# A nanobody against an Agaricomycetes UBC core domain-containing protein

Target, a UBC core domain-containing protein from Agaricomycetes: MTHWNGTIIGPGQTVHENRIYSLRIDCGETYPDDPPTVRFISRVNLPFVNQSNGVVERSKLNVLVNWTRSESIETLLVSIRREMASFNNRKLPQPPEGSTF

Starting nanobody, numbered sequentially along the chain: DVQLVESGGGLVQPGGSLRLSCAASGFTSSIALMSWFRQAPGKEREFIGAISVSTGRTYYADSEKGRFTISRDNSKNTLYLQMNSLRPEDTAVYYCAAVLAVKIQKGGPTHYWGQGTLVTVSS

Predicted starting complex, target first:
């Protein structure tokens, strides 16, 4: 089990703009054949993030649903950031900046 | 190897102007924000402002109004700080900082930092 910290800067032209999101990422022994588990520490309102504990739910994020060994922690975080800027997510009401799960 | 290199510091008289530059190189991942900070002798490092790389929008600390302007040249990947009406209180080491759009690490700081450039405002 390998533990990483992730940082995502909220994309411009969204309610997430310039917010610093901290994440915990855990790679199991089968990584990269299987995806890492990812949990937001910073509160964020997104449909693929469990609002009780910050866990990114595998079944609700396409890059995780379609995970292949060619993906990486970096491509996963880039995909999450891209989803923050999607039409459905860019204006979702957000919790106070700096709050945590 | 990622680098941020500040330049343009020096001695300037009160009321003068100075433009600082920060050249970014070696970044293989997207930079989200570039920022200016300063640290006066005996004081904590102070945020001046930032620019969003993707949108060009600027953000300034509440305490910094009207005398300093942040801009960026996309073609040269260079951040600028235009400082006008300088006062002795502006004497500090000025730092450039960058934050990646996404970053993965086992520990350590979120920002990449330059080495700083000294600005001295004195008669």
């Amino acid at each position: 089990m390998t533990h990483w910290n992730g940082t995502i800067i909220g994309p411009g032209q969204t309610v997430h703009e310039n917010r610093i999101y901290s994440l915990r990422i855990d790679c199991g022994e089968t990584y990269p054949d299987d995806p890492p588990t990812v949990r937001f520490i910073s509160r964020v309102n997104l449909p693929f993030v469990n609002q009780s504990n910050g866990v990114v739910e595998r079944s609700k994020l396409n890059v995780l649903v379609n995970w292949t060994r060619s993906e990486s922690i970096e491509t996963l975080l880039v995909s999450i950031r891209r989803e923050m800027a999607s039409f459905n997510n860019r204006k979702l009401p957000q919790p106070p900046e700096g709050s945590t799960f | 190897d990622v680098q941020l290199v500040e330049s343009g510091g020096g001695l300037v008289q009160p009321g003068g102007s100075l433009r600082l530059s920060c050249a970014a190189s070696g970044f293989t991942s997207s930079i989200a924000l570039m920022s200016w900070f300063r640290q006066a002798p005996g004081k904590e490092r102070e945020f001046i402002g930032a620019i969003s790389v993707s949108t060009g929008r600027t953000y300034y600390a509440d305490s910094e109004k009207g005398r300093f302007t942040i801009s960026r040249d996309n073609s040269k990947n260079t951040l600028y700080l235009q400082m006008n009406s300088l006062r002795p209180e502006d004497t500090a080491v000025y730092y450039c900082a960058a934050v990646l759009a996404v970053k993965i690490q086992k520990g350590g700081p979120t920002h990449y930092w330059g080495q700083g450039t000294l600005v001295t405002v004195s008669s």

All structures and outcomes here were computed by structure prediction, and none was measured in an experiment.

## The CDR loops and the target's strand

The first variant combined I104P and G107R in CDR3 and was predicted to bind more weakly than the starting design, which remained the template (the best design so far). Binder I104 had rested against target W4 on a strand and I73, E74 and L77 on a helix, while G107 only grazed target N5. In the variant the nanobody shifted: P104 lay against target R24, R107 found no steady partner, and binder S29, T55 and R57 lost their contacts with target E74, G12 and E17, respectively. Proline restricts the backbone and lacks an amide hydrogen, so it may have disturbed CDR3's pairing with the target strand, though neither edit was tested alone.

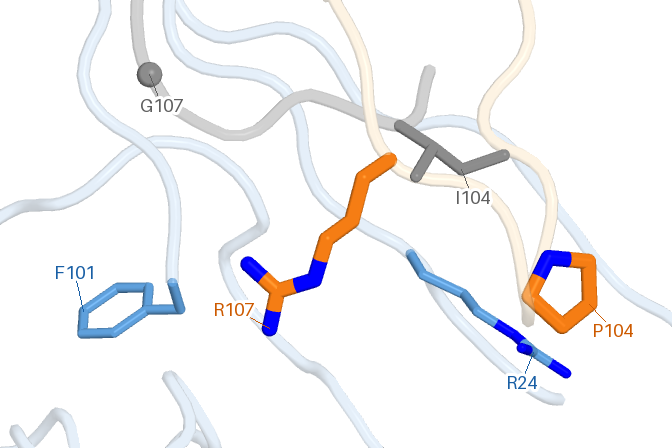
I104P and G107R near target R24 and F101, with the old binder laid onto the new pose, old side chains in gray, new ones in orange and target residues in blue. These views use one predicted model apiece and draw its polar contacts as dashes; the text follows the consensus of the predictions, so the two can differ.

L33T in CDR1, together with K106Q in CDR3, was expected to hurt badly. Binder L33 had lightly touched target I9 and N18, and K106 had lain against target W4. The variant could not be placed on the target with confidence. Both edits removed nonpolar surface, a possible cause, but their effects could not be separated.

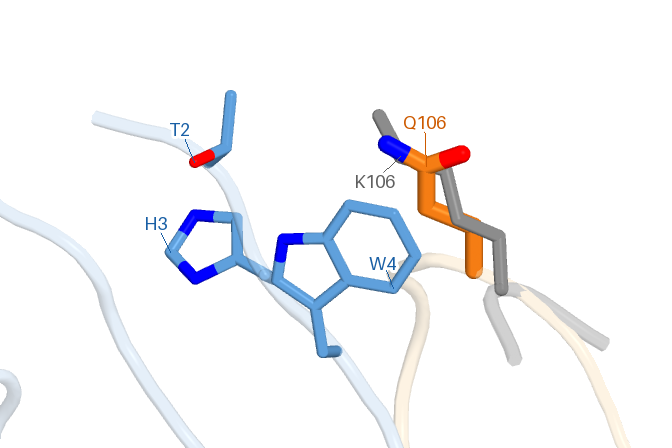
The K106Q edit beside target T2, H3 and W4.

S52V, in CDR2, was predicted to be strongly deleterious. The serine had no steady contact with the target, yet the valine variant gave no reliable pose, so lost contacts did not explain the result. A branched side chain may have fitted poorly among the surrounding loops of this template.

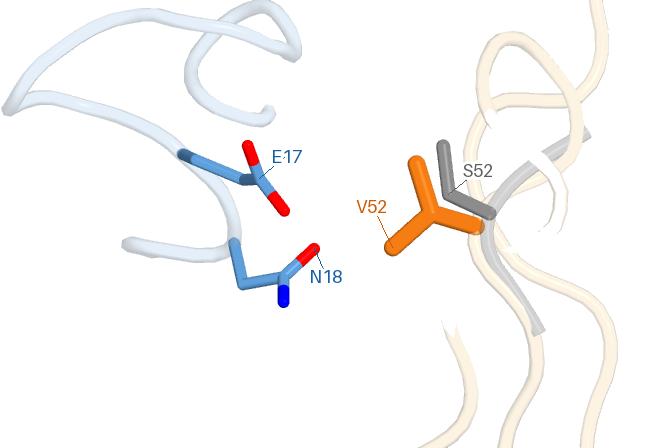
S52V with target E17 and N18.

With L100F in CDR3, the nanobody was predicted to bind much more weakly. The leucine had only brushed target I9, and the phenylalanine variant had no dependable binding pose. So slight a contact offered little explanation, though the larger, rigid ring might have altered the shape of CDR3.

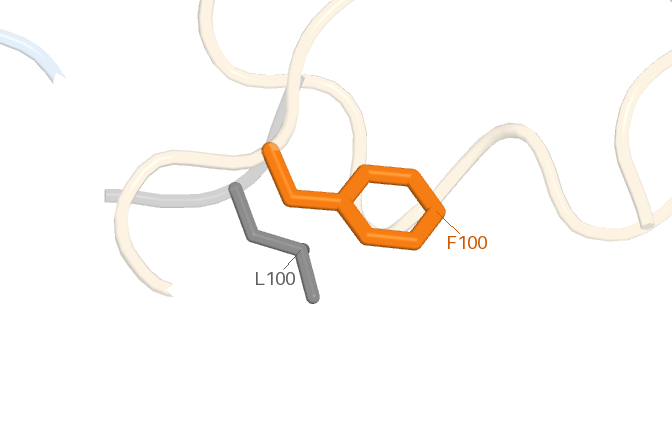
L100F, with no target residue close enough to be drawn.

The CDR1 edit A32M was expected to hurt severely. The alanine's methyl group had sat against target I9, and methionine left the position of the nanobody uncertain. The space beside I9 was probably too shallow for a long side chain, even a hydrophobic one.

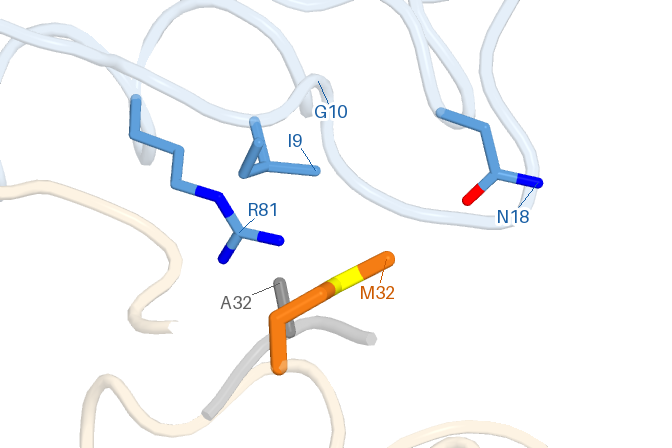
A32M among target I9, G10, N18 and R81.

## The target's helix and the patch around I9

I104V was predicted to bind more tightly, and this variant became the template. Valine kept the isoleucine's contacts with target W4, I73 and L77 but not the one with E74, and the backbone of binder K106 gained a hydrogen bond to target N5. Being one carbon smaller, valine may have let CDR3 settle closer to the strand while still covering the hydrophobic patch.

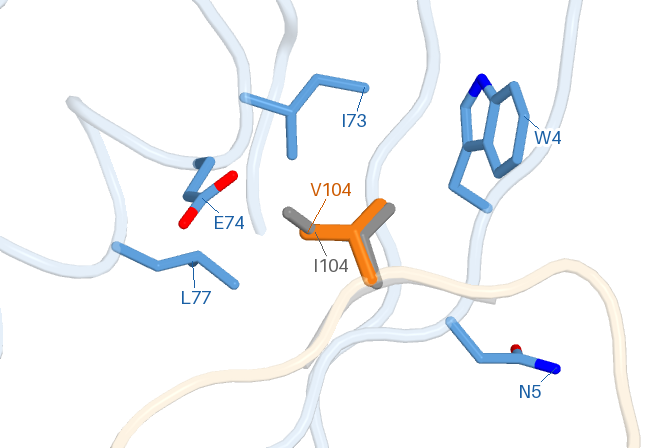
I104V with target W4, N5, I73, E74 and L77.

Pairing V102G with V104M was predicted to be highly deleterious. In the template, binder V102 lay against target L77, V78 and R81, and V104 against W4, I73 and L77, so the two valines covered adjoining parts of the helix. No trustworthy pose remained once both were replaced. Glycine removed one side chain and methionine made the other longer and more flexible, and this variant could not show how much each mattered.

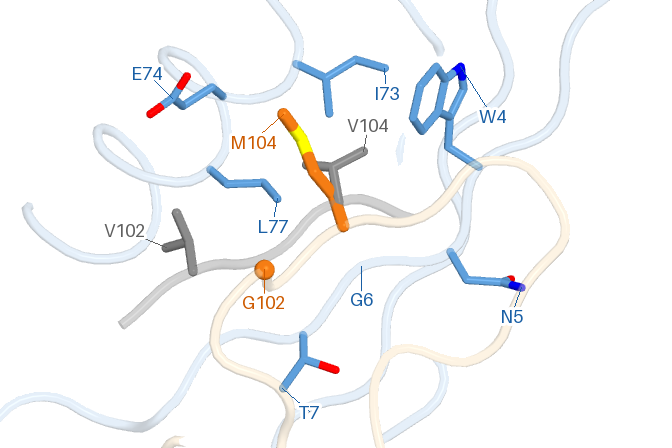
V104M and V102G beside target W4, T7, I73, E74, L77 and their neighbours.

L100F, now made on the template carrying V104, was predicted to weaken binding greatly. Phenylalanine skimmed target I9 just as leucine had, and the hydrogen bond from the binder K106 backbone to target N5 disappeared. The ring thus added nothing at the interface. A loss further along CDR3 suggested an indirect effect on the loop, although the contacts did not account for the size of the penalty.

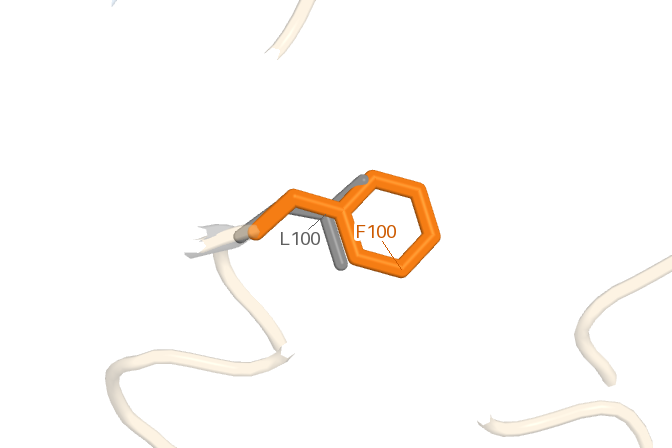
L100F in close-up, with no target residue near enough to appear.

A101L, in CDR3, was expected to hurt. Like alanine, leucine made a main-chain hydrogen bond with target I9 and leaned on target R81, but binder K106 lost its backbone bond to target N5. The extra bulk reached no new partner and may have nudged the paired strands out of their preferred alignment.

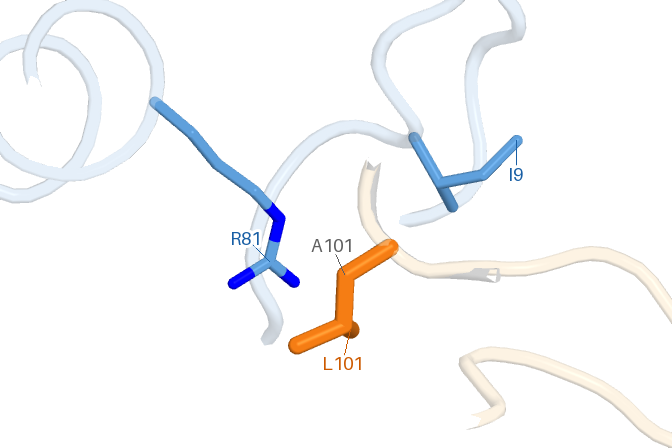
A101L next to target I9 and R81.

The prediction for L33N in CDR1 was roughly neutral, and the edit was not kept. In this template the leucine rested on target N18, whereas asparagine made only glancing contact with I9 and N18. The bond between binder K106 and target N5 was lost here too, at no clear cost, so its loss alone was unlikely to explain the penalties in other variants.

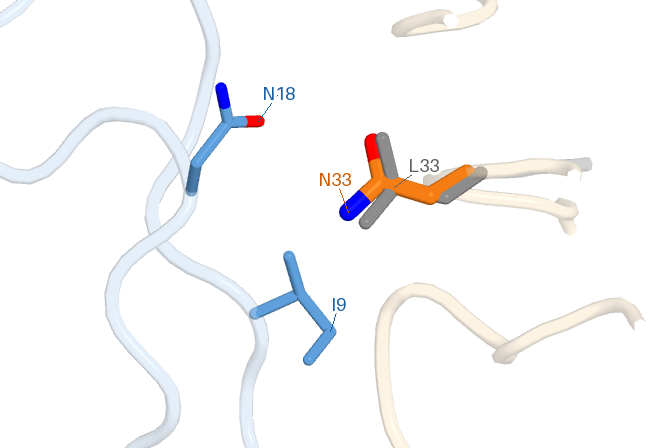
L33N with target I9 and N18.

On its own, V102G was predicted to bind far more weakly. It removed the side chain that had met target L77, V78 and R81, and the complex could no longer be modelled with confidence. Lost hydrophobic packing and a more flexible backbone were both plausible causes. This edit could have been enough to explain the earlier result with V104M, which left the effect of that methionine unknown.

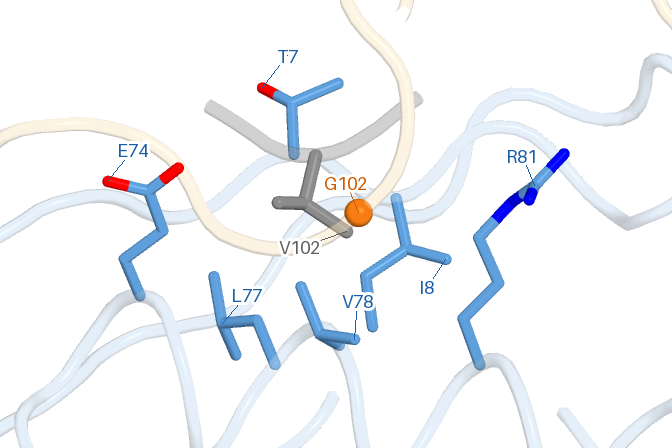
The V102G variant laid onto the earlier design's pose, with target T7, I8, E74, L77, V78 and R81.

## Target R81 and the paired strands

S54E, in CDR2, was expected to help and was carried forward with I104V in the new template. Serine had made no lasting contact with the target. Glutamate formed a salt bridge with target R81 on the helix and a hydrogen bond to the backbone of G12 in a loop. Its greater reach and negative charge appeared to suit a site where a positive side chain and a backbone donor were both available.

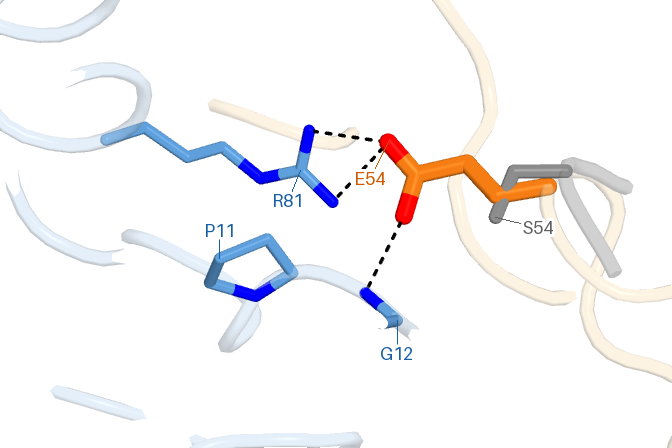
S54E with target P11, G12 and R81.

Much weaker binding was predicted for K103H in CDR3. Histidine preserved the lysine's main-chain hydrogen bond with target T7. Further along, however, binder K106 lost both hydrogen bonds it made in this template, one to the backbone of target H3 and one from its own backbone to N5. Replacing a flexible, charged chain with a shorter ring may have loosened that end of the pairing, though the contact at 103 itself showed no cause.

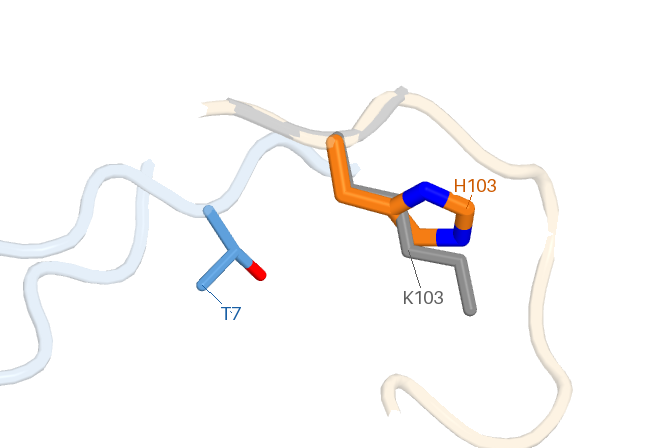
K103H beside target T7.

V102W was predicted to be deleterious. Tryptophan still lay against target L77 and V78, but it met E74 in place of R81, and binder K106 lost its hydrogen bond to the target H3 backbone. The large ring supplied hydrophobic surface, yet it seemed to fit this part of the helix less well than the compact valine.

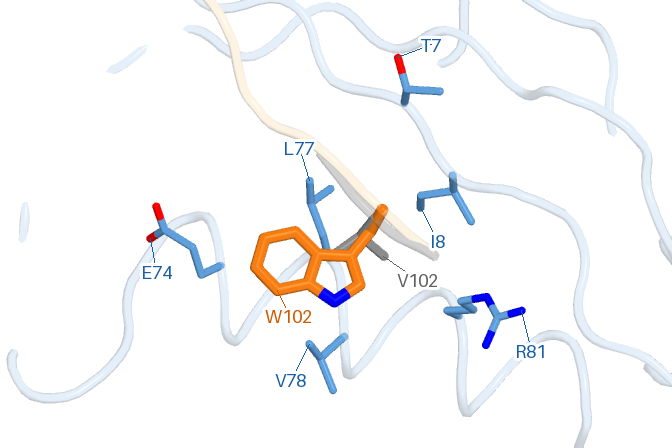
V102W among target T7, I8, E74, L77, V78 and R81.

A101S was expected to make little difference, and the template kept its alanine. Serine retained both the main-chain bond with target I9 and the contact with R81. Taken with A101L, this suggested that small size mattered more than hydrophobicity at position 101.

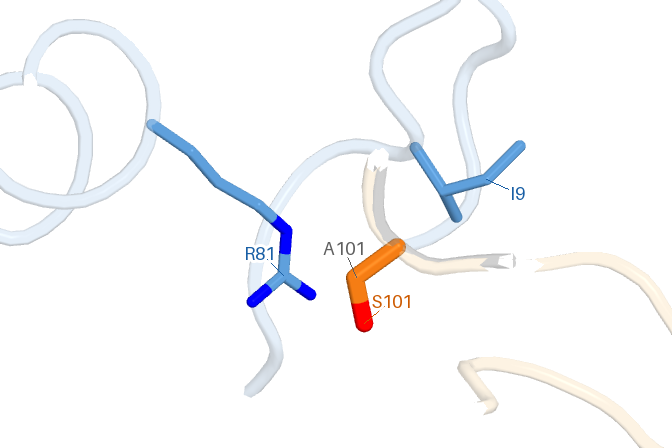
A101S next to target I9 and R81.

The variant with E54N and K106F was predicted to bind much more weakly. Binder N54, shorter than glutamate and uncharged, scarcely reached target R81 and lost both the salt bridge and the bond to G12. Binder F106 lay against target T2 and W4, keeping the lysine's W4 contact but not its hydrogen bonds to H3 and N5. Polar interactions were therefore lost at two separate sites, and the penalty could not be assigned to either one.

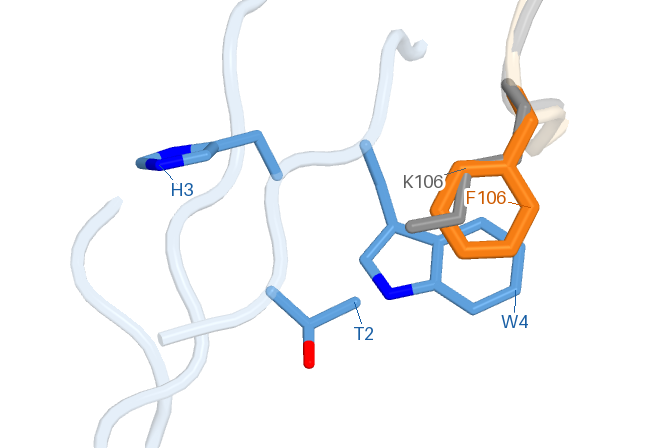
The K106F edit with target T2, H3 and W4.

V102L was expected to hurt. Leucine held on to target L77 and V78 and reached I8, but it gave up R81, and binder K106 lost its hydrogen bonds to target H3 and N5. Both larger residues tried at 102 had lost the R81 contact, and glycine had fared worse than either. The site therefore seemed to need a side chain of about valine's size, perhaps helped by the β-branching that favors an extended backbone.

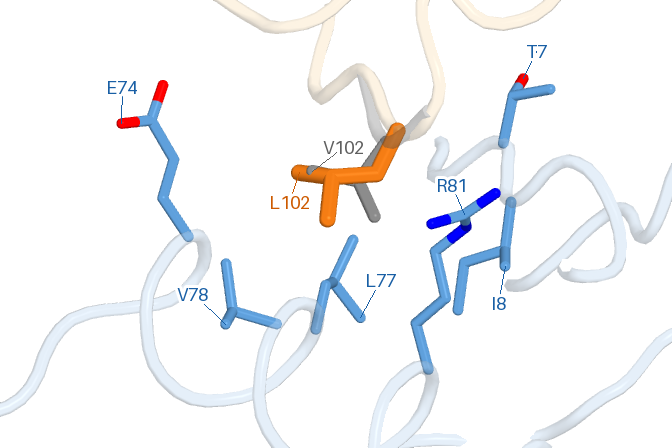
V102L among target T7, I8, E74, L77, V78 and R81.

## CDR1, CDR2 and the target's E17–N18 loop

A32G combined with S52V was predicted to be beneficial, and both edits entered the template. Binder G32 kept only a faint contact with target I9, while V52 lay against target E17 and N18, where serine had just grazed N18. Nearby, binder L33 gained a contact with target I20, and T55 both rested on and hydrogen-bonded to target E17. In exchange, binder Y59 lost a hydrogen bond to target N18, A101 its contact with target R81, and K106 its bond to target H3.

S52V alone had been strongly disfavored in the starting design, so its effect depended on its surroundings. Removing the methyl group at 32 may have made room for the valine. However, A32G was never tested alone, and the template had also acquired I104V and S54E in the meantime.

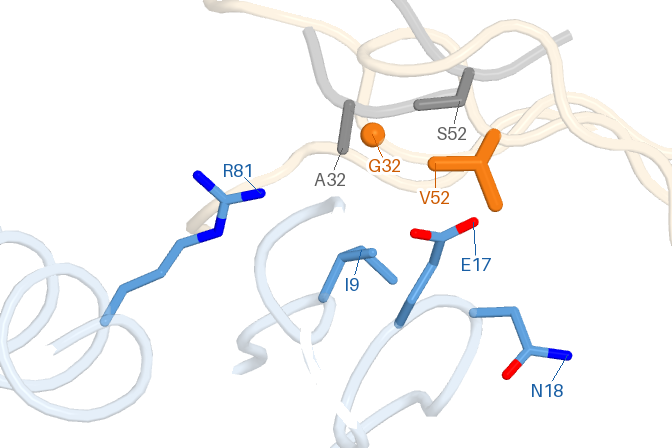
S52V and A32G with target I9, E17, N18 and R81.

## The interface as a whole

The best design overall carried A32G, S52V, S54E and I104V. It was predicted to bind much more tightly than the starting nanobody, and its interface was modelled with confidence.

Final sequence: DVQLVESGGGLVQPGGSLRLSCAASGFTSSIGLMSWFRQAPGKEREFIGAIVVETGRTYYADSEKGRFTISRDNSKNTLYLQMNSLRPEDTAVYYCAAVLAVKVQKGGPTHYWGQGTLVTVSS

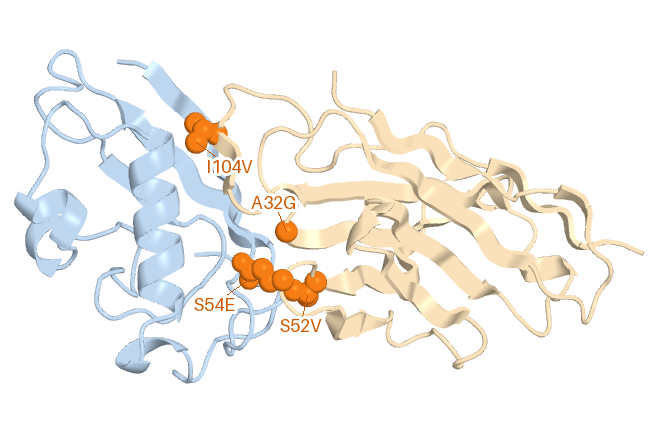
The whole final complex, with the target in pale blue, the binder in pale orange and the side chains that differ from the start as orange spheres.

The predictions favored a binder whose CDR3 ran alongside the target's strand, with the backbones of binder A101, K103 and Q105 bonded to target I9, T7 and N5. Between those bonds, compact hydrophobic side chains suited the helix best: valine at 102 against target L77, V78 and R81, and valine at 104 against W4, I73, E74 and L77. Binder position 101 did best with a small residue, either alanine or serine. Leucine was preferred to phenylalanine at 100, and lysine to histidine at 103. Binder K106 stayed against target W4, although its replacements were only tested in pairs.

In CDR2, the predictions favored an acidic side chain at 54, long enough to reach both target R81 and the G12 backbone. Binder T55, R57 and Y59 surrounded target E17 with hydrogen bonds and a salt bridge. Valine at 52 added packing on target E17 and N18, but it was favored only in the design that also had glycine at 32, so the two are best carried together. Binder L33 and V99 covered target I9, though position 33 had tolerated asparagine in an earlier template.

The predictions argued against added bulk at binder positions 32, 100 and 101, and against either removing or enlarging the side chain at 102. With less certainty, because the edits came in pairs, they also disfavored proline within the paired stretch of CDR3 and the loss of the charged side chains at 54 and 106.